Target, Hemophilus-specific protein from Pasteurellaceae: MSNYVKTELSEQFRIVAVEFDLEDNRIFELGERINAEYEVAYMNGYNWAAFLRAYLSIYRPSLLELLEEDPEAECYYVTYPLSEKSKEKARELKNIIVYLVENEDEILNFIGEHIDNIEWD

Starting nanobody (VHH), numbered sequentially along the chain: QLQLVESGGGLVQAGGSMRLSCAASGSISIYIMGWHRQAPGKQRELVAAIISSFTYYDDSVKGRFTISRDNTKNTVYLQMNSLKVEDTAVYYCARTSIFRPEEVYWGQGTQVTVSS

In silico complex, binder last:
Amino acid sequence: MSNYVKTELSEQFRIVAVEFDLEDNRIFELGERINAEYEVAYMNGYNWAAFLRAYLSIYRPSLLELLEEDPEAECYYVTYPLSEKSKEKARELKNIIVYLVENEDEILNFIGEHIDNIEWD
Amino acid sequence: QLQLVESGGGLVQAGGSMRLSCAASGSISIYIMGWHRQAPGKQRELVAAIISSFTYYDDSVKGRFTISRDNTKNTVYLQMNSLKVEDTAVYYCARTSIFRPEEVYWGQGTQVTVSS
Repeated sequence: MSNYVKTELSEQFRIVAVEFDLEDNRIFELGERINAEYEVAYMNGYNWAAFLRAYLSIYRPSLLELLEEDPEAECYYVTYPLSEKSKEKARELKNIIVYLVENEDEILNFIGEHIDNIEWD
Repeated sequence: QLQLVESGGGLVQAGGSMRLSCAASGSISIYIMGWHRQAPGKQRELVAAIISSFTYYDDSVKGRFTISRDNTKNTVYLQMNSLKVEDTAVYYCARTSIFRPEEVYWGQGTQVTVSS
């Protein structure tokens, strides 16, 4: 069950948001396994943001357009200005996160190939 | 539990300025932080709110009030300029989430009184 990542919108603030909960036990344990392979990758919200920014810049760069990142240590959190297109982008971003969580080897391989180009700090 | 503590209220003459602060005992960065106000006998109304870089202002305060936040101090501010007698109210800080909008945390409020 992939309830560790959610999308929601606010008509009042005219945004759509994606929230990736890093305190979910599955996600926390995934982060620990990644960190065991790569010492720089603590996989807090700042590290997940750095990884996802690099990953998306290569595979789905349109999802970075108008994206605002506001991560925390326990949470990867991003917003778009509200539109029909950004609702689709938020859904696609959520689906990519689920895919990566379920395909850990893709995370590890990407980090290994791009470790010097990921802005971890 | 999460605590929100407002400060900075008091008595001010019309045309004056005042800055309210709301200190949270926990993180505010991914939440909607808002200032609401309630005059005697009136409904509590949203005055200003902030989430990420996005802000909202009620029409009655646009251009006069500015909401801001400092995530490192878990504090939200309301700068109130060009105050009017009708701004007199108890001002409440609130934290909510777009993912769980029914869960609202309120402070105890701070009185702002604008005299003519």

All structures and binding effects described here are computed predictions, not experimental measurements.

## Design 1: position 32

The swap is I to Y at position 32 in CDR1, where the isoleucine rests against target F13. It is predicted to be harmful relative to the starting design, which remains the parent. The variant has no reliable placement on the target, possibly because a tyrosine ring is too bulky beside F13.

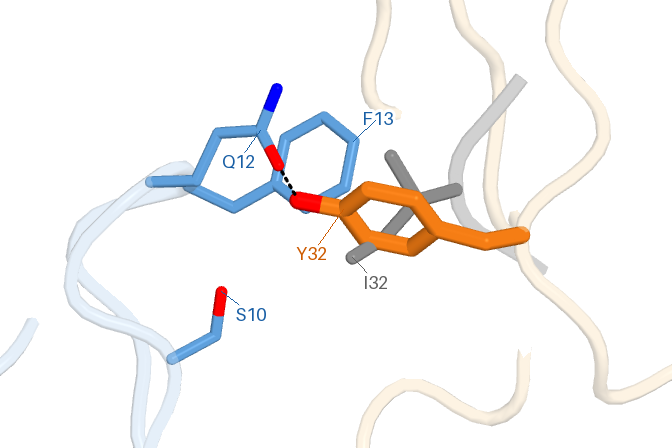
I to Y at position 32, with the old side chain gray, the new one orange and target S10, Q12 and F13 blue. The close-ups each come from a single predicted structure, whose polar contacts are dashed; a bond that most other predictions lack is treated as absent in the text.

## Design 2: position 99

Binder F99 in CDR3 lies across target strand residues K6, T7, E8, A17, E19 and Y77. Swapping F to Y at position 99 is predicted to be harmful. The binding mode becomes uncertain, and one possible cause is that the site poorly accommodates an added hydroxyl.

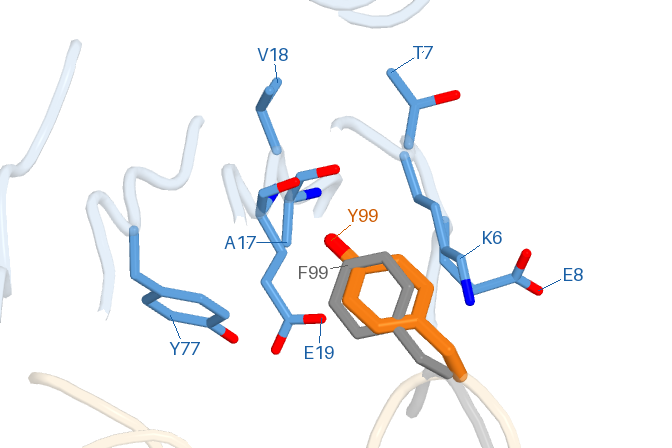
F to Y at position 99, overlaid on the parent's pose, near target K6, E8, A17 and Y77.

## Design 3: position 99

F to R at position 99 puts a positive side chain in place of the same ring, whose neighbours include target E8 and E19. The predicted effect is harmful, and no dependable complex emerges. Pairing with those acids may not make up for the lost aromatic packing.

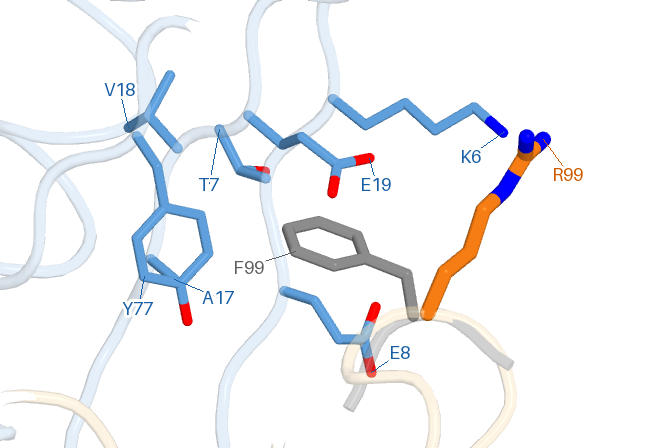
F to R at position 99, overlaid on the parent's pose, near target K6, E8, E19 and Y77.

## Design 4: positions 27 and 99

This design combines S to I at position 27 with F to I at position 99. Binder S27 in CDR1 hydrogen-bonds to target E72, while F99 covers the strand patch around target A17. Together the swaps are predicted to be harmful, and the new contacts are unresolved. Losing the hydroxyl, the flat ring or both could be responsible.

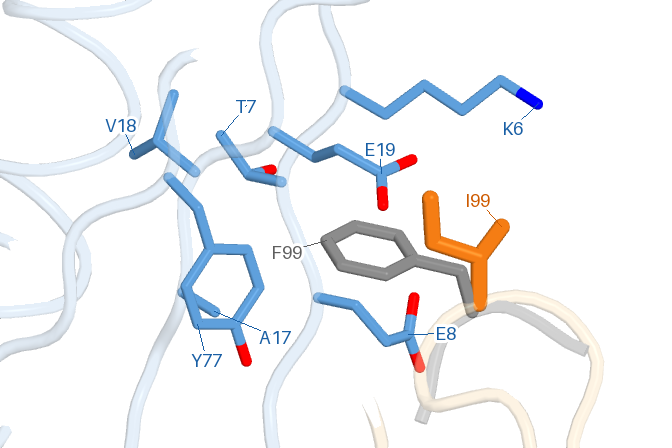
F to I at position 99, superimposed on the parent's pose, near target T7, A17 and Y77.

## Design 5: position 32

I to P at position 32 replaces the CDR1 side chain that meets target F13. The swap is predicted to be harmful and leaves the nanobody's orientation in doubt. Proline is shorter and constrains the backbone. Taken with the tyrosine result, this suggests that isoleucine's particular shape suits the site.

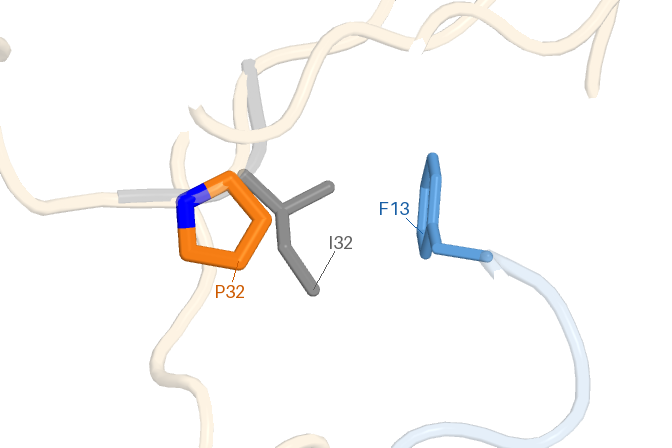
I to P at position 32, superimposed on the parent's pose, with target F13.

## Design 6: position 56

In CDR2, binder Y56 leans on target loop residues Q12 and F13. A swap of Y to R at position 56 is predicted to be harmful. No trustworthy arrangement is obtained, but a flexible, charged side chain plausibly covers this loop less well than a ring.

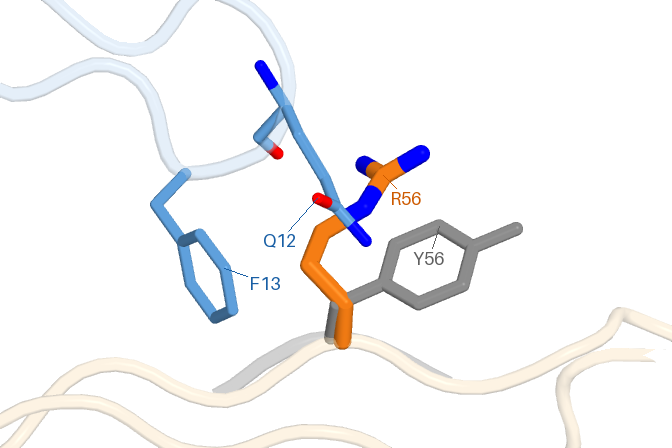
Y to R at position 56, with target Q12 and F13.

## Design 7: position 53

The swap is S to M at position 53 in CDR2, where serine hydrogen-bonds to target E68 through both backbone and side chain. It is predicted to be harmful, with no well-defined bound geometry. Methionine has no hydroxyl to offer the carboxylate, which is a likely cause.

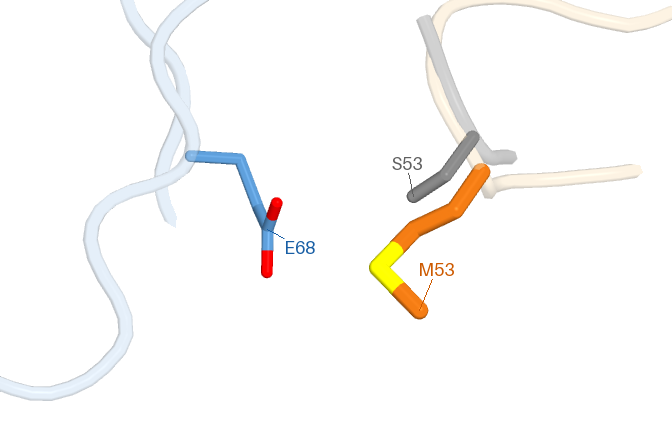
S to M at position 53, with target E68.

## Design 8: position 49

A to F at position 49 enlarges a small CDR2 side chain that touches target F13. The prediction is that this is harmful. The new contacts cannot be assigned, though the ring may crowd the space that F13 occupies.

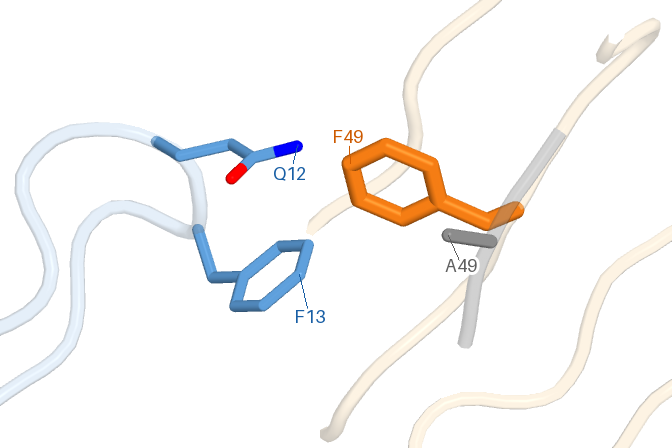
A to F at position 49, with target Q12 and F13.

## Design 9: position 99

F to K at position 99 introduces an amine where the ring contacts target K6, E8, E19 and their neighbours. This swap is predicted to be harmful, and the docking is uncertain. As with arginine, positive charge seems a poor substitute for a broad nonpolar face.

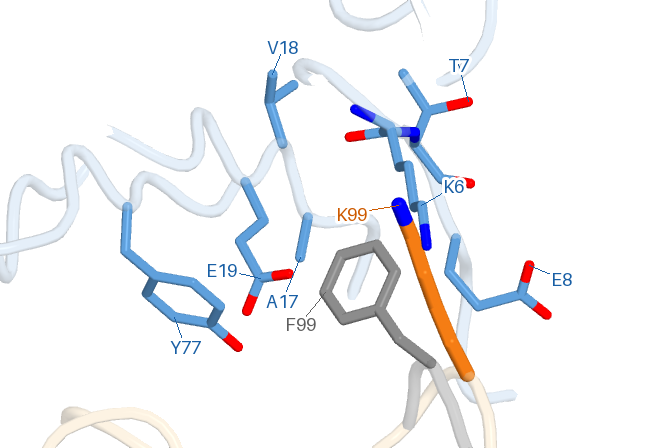
F to K at position 99, overlaid on the parent's pose, near target K6, E8, E19 and Y77.

## Design 10: positions 29 and 98

S to D at position 29 accompanies I to P at position 98. In the parent, S29 in CDR1 hydrogen-bonds to target E72, and I98 in CDR3 sits against target E8. The pair is predicted to be harmful and gives no reliable interface. Aspartate may repel E72 and proline may distort CDR3, but the effects cannot be separated.

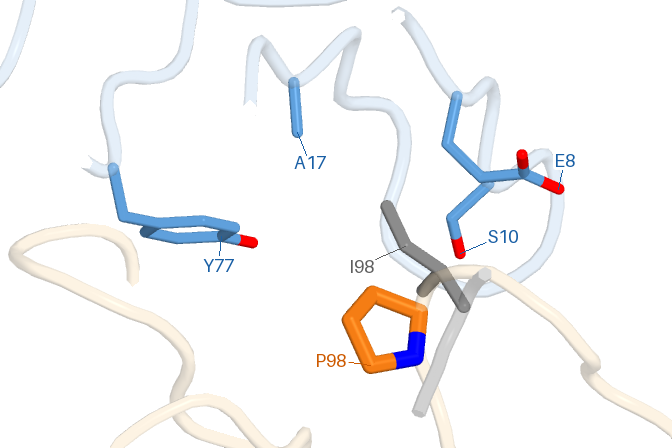
I to P at position 98, with target E8, S10, A17 and Y77.

## Design 11: positions 98 and 99

The swaps are I to Y at position 98 and F to Q at position 99. Both old residues touch target E8, and F99 also spans the adjoining strands. Their joint effect is predicted to be harmful, so the starting design is still the parent. The bound arrangement is unclear. Loss of the phenyl ring would fit the other results at position 99, although the tyrosine may contribute.

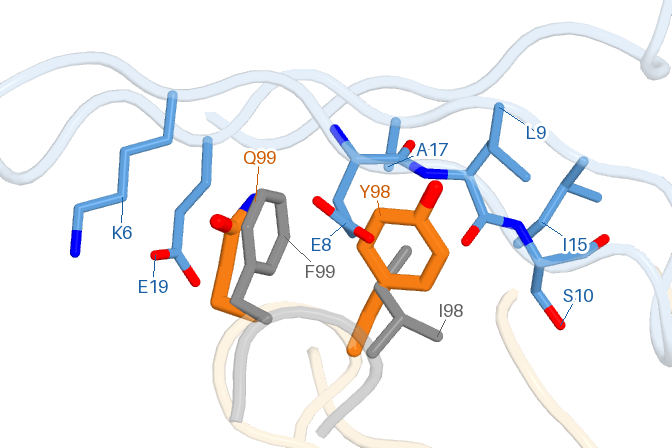
I to Y at position 98 and F to Q at position 99, overlaid on the parent's pose, near target K6, E8, S10 and E19.

## Design 12: position 30

I to G at position 30 removes a CDR1 side chain that rests on target E72 and Y77. The swap is predicted to be very helpful, and this design becomes the parent.

The backbone of G30 now hydrogen-bonds to target D70. Elsewhere, binder framework residue N71 gains a hydrogen bond to D70, binder F99 reaches target V18, and binder R100 comes near the similarly charged target K6. Glycine's small size and backbone freedom probably let CDR1 settle closer to D70, outweighing the lost packing.

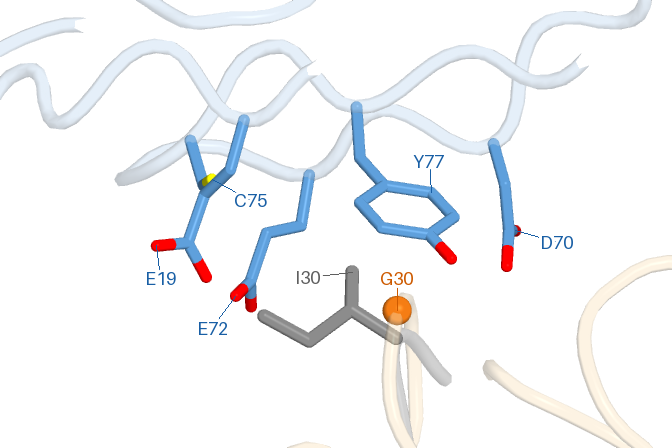
I to G at position 30, with target E19, D70, E72, C75 and Y77.

## Design 13: position 54

In the G30 parent, F54 of CDR2 contacts target F13 and I15. Swapping F to N at position 54 is predicted to be helpful, and the change is carried forward. Asparagine touches the same residues, so the contacts do not explain the gain. A large hydrophobic ring appears unnecessary here.

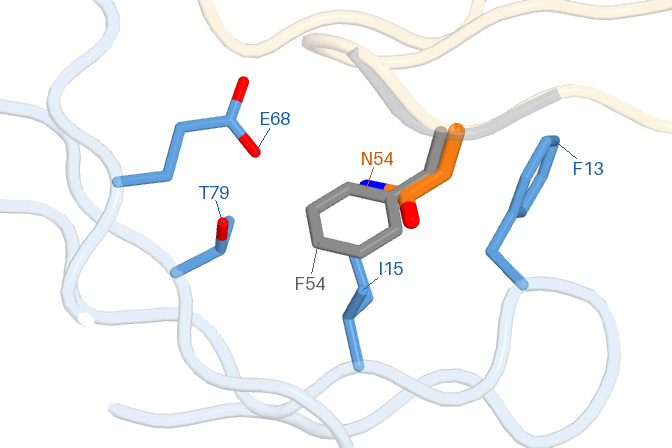
F to N at position 54, with target F13, I15, E68 and T79.

## Design 14: position 100

Binder R100 in CDR3 forms a salt bridge with target E19 but also lies near the positive target K6. R to L at position 100 is predicted to be very harmful, and the parent is retained. Leucine makes no persistent contact with the target, and binder F99 loses its contact with target V18. The salt bridge probably outweighs any repulsion from K6 and may help seat the neighbouring ring.

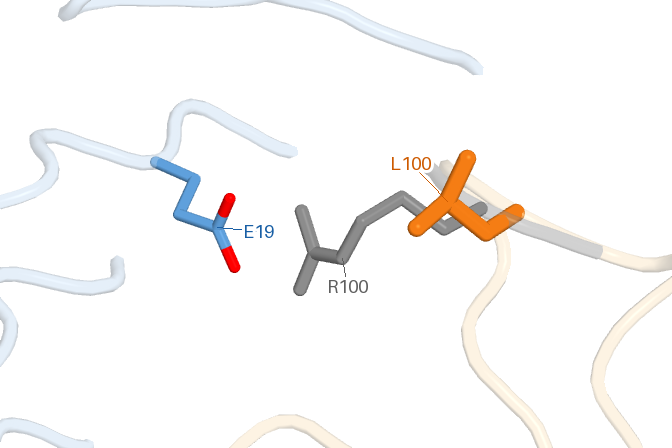
R to L at position 100, with target E19.

## Design 15: positions 27 and 53

This design pairs S to T at position 27 with S to D at position 53. The serines hydrogen-bond to target E72 and E68, respectively. The combination is predicted to be strongly harmful, and neither swap is kept.

Binder T27 touches E72 without a hydrogen bond, while binder D53 places a negative charge beside E68 and loses the bonds to it. Binder F99 also slips off target V18. Repulsion between the acids is a plausible cause, but neither swap is tested alone.

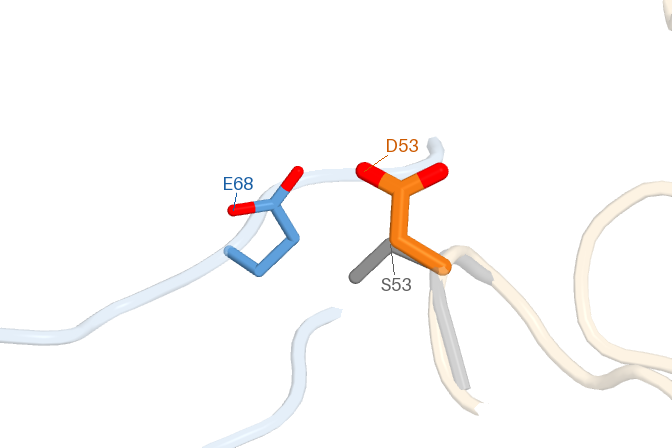
S to D at position 53, with target E68.

## Design 16: positions 51 and 98

I to Y at position 51 comes with I to L at position 98. In the parent, I51 of CDR2 contacts target F13, I15 and Y77, and I98 contacts target E8. These swaps are predicted to be helpful together, and both are kept.

Binder Y51 stays against F13 and I15 and trades Y77 for target A17 and T79, while L98 still meets E8. Binder S29 and S52 lose hydrogen bonds to target D70. Wider coverage of the strands by tyrosine may offset that loss, although the gain cannot be assigned to either swap.

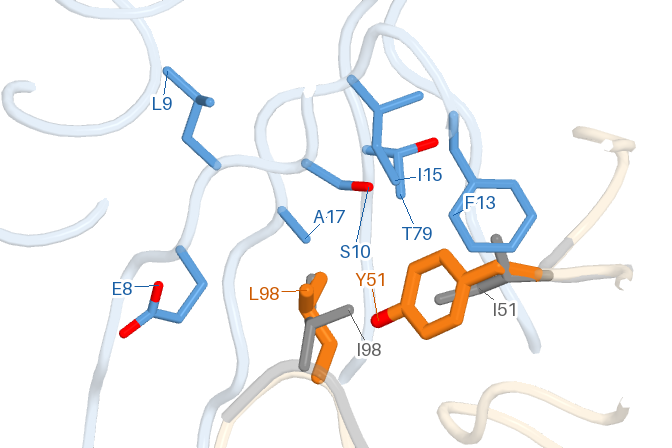
I to Y at position 51 and I to L at position 98, with target E8, F13, I15, A17 and T79.

## Final design and target preferences

Design 16 is the best overall and is predicted to be far better than the start. It carries G30, Y51, N54 and L98.

Final sequence: QLQLVESGGGLVQAGGSMRLSCAASGSISGYIMGWHRQAPGKQRELVAAIYSSNTYYDDSVKGRFTISRDNTKNTVYLQMNSLKVEDTAVYYCARTSLFRPEEVYWGQGTQVTVSS

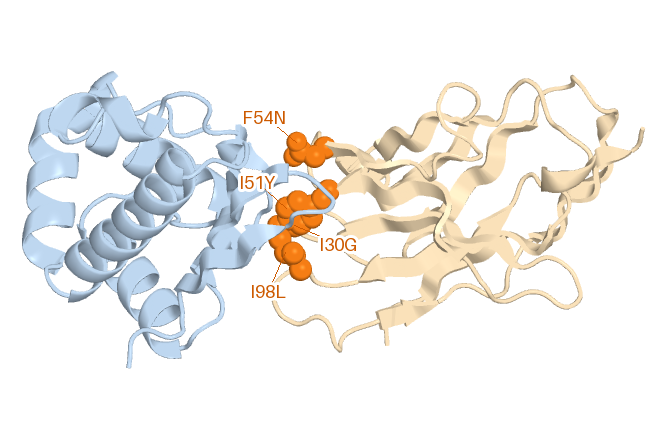
The whole final complex, with the target pale blue, the binder pale orange and side chains that differ from the start as orange spheres.

Along the target's acidic stretch of E68, D70 and E72, the predictions favor small residues and hydrogen-bond donors. Binder S53 bonds to E68 and S27 to E72, while S29 bonds to the backbone of target P71. Glycine at position 30 gives the largest predicted gain, and its backbone joins binder N71 and a salt bridge from binder R69 in holding D70.

Around target F13 and I15, the favored binder side chains differ by position: small at 49, branched and aliphatic at 32, and compact and polar at 54. Tyrosine is preferred to arginine at 56, beside target Q12. Tyrosine at 51 is also favored, though it is tested only alongside leucine at 98.

On the strands around target A17 and E19, the predictions favor phenylalanine at binder position 99, with arginine at 100 to pair with E19. They argue against replacing either residue, putting rings at 32 or 49, or placing methionine at 53. Acids at 29 or 53, branched side chains at 27 and proline or tyrosine at 98 also look unfavorable, although that evidence comes only from paired swaps.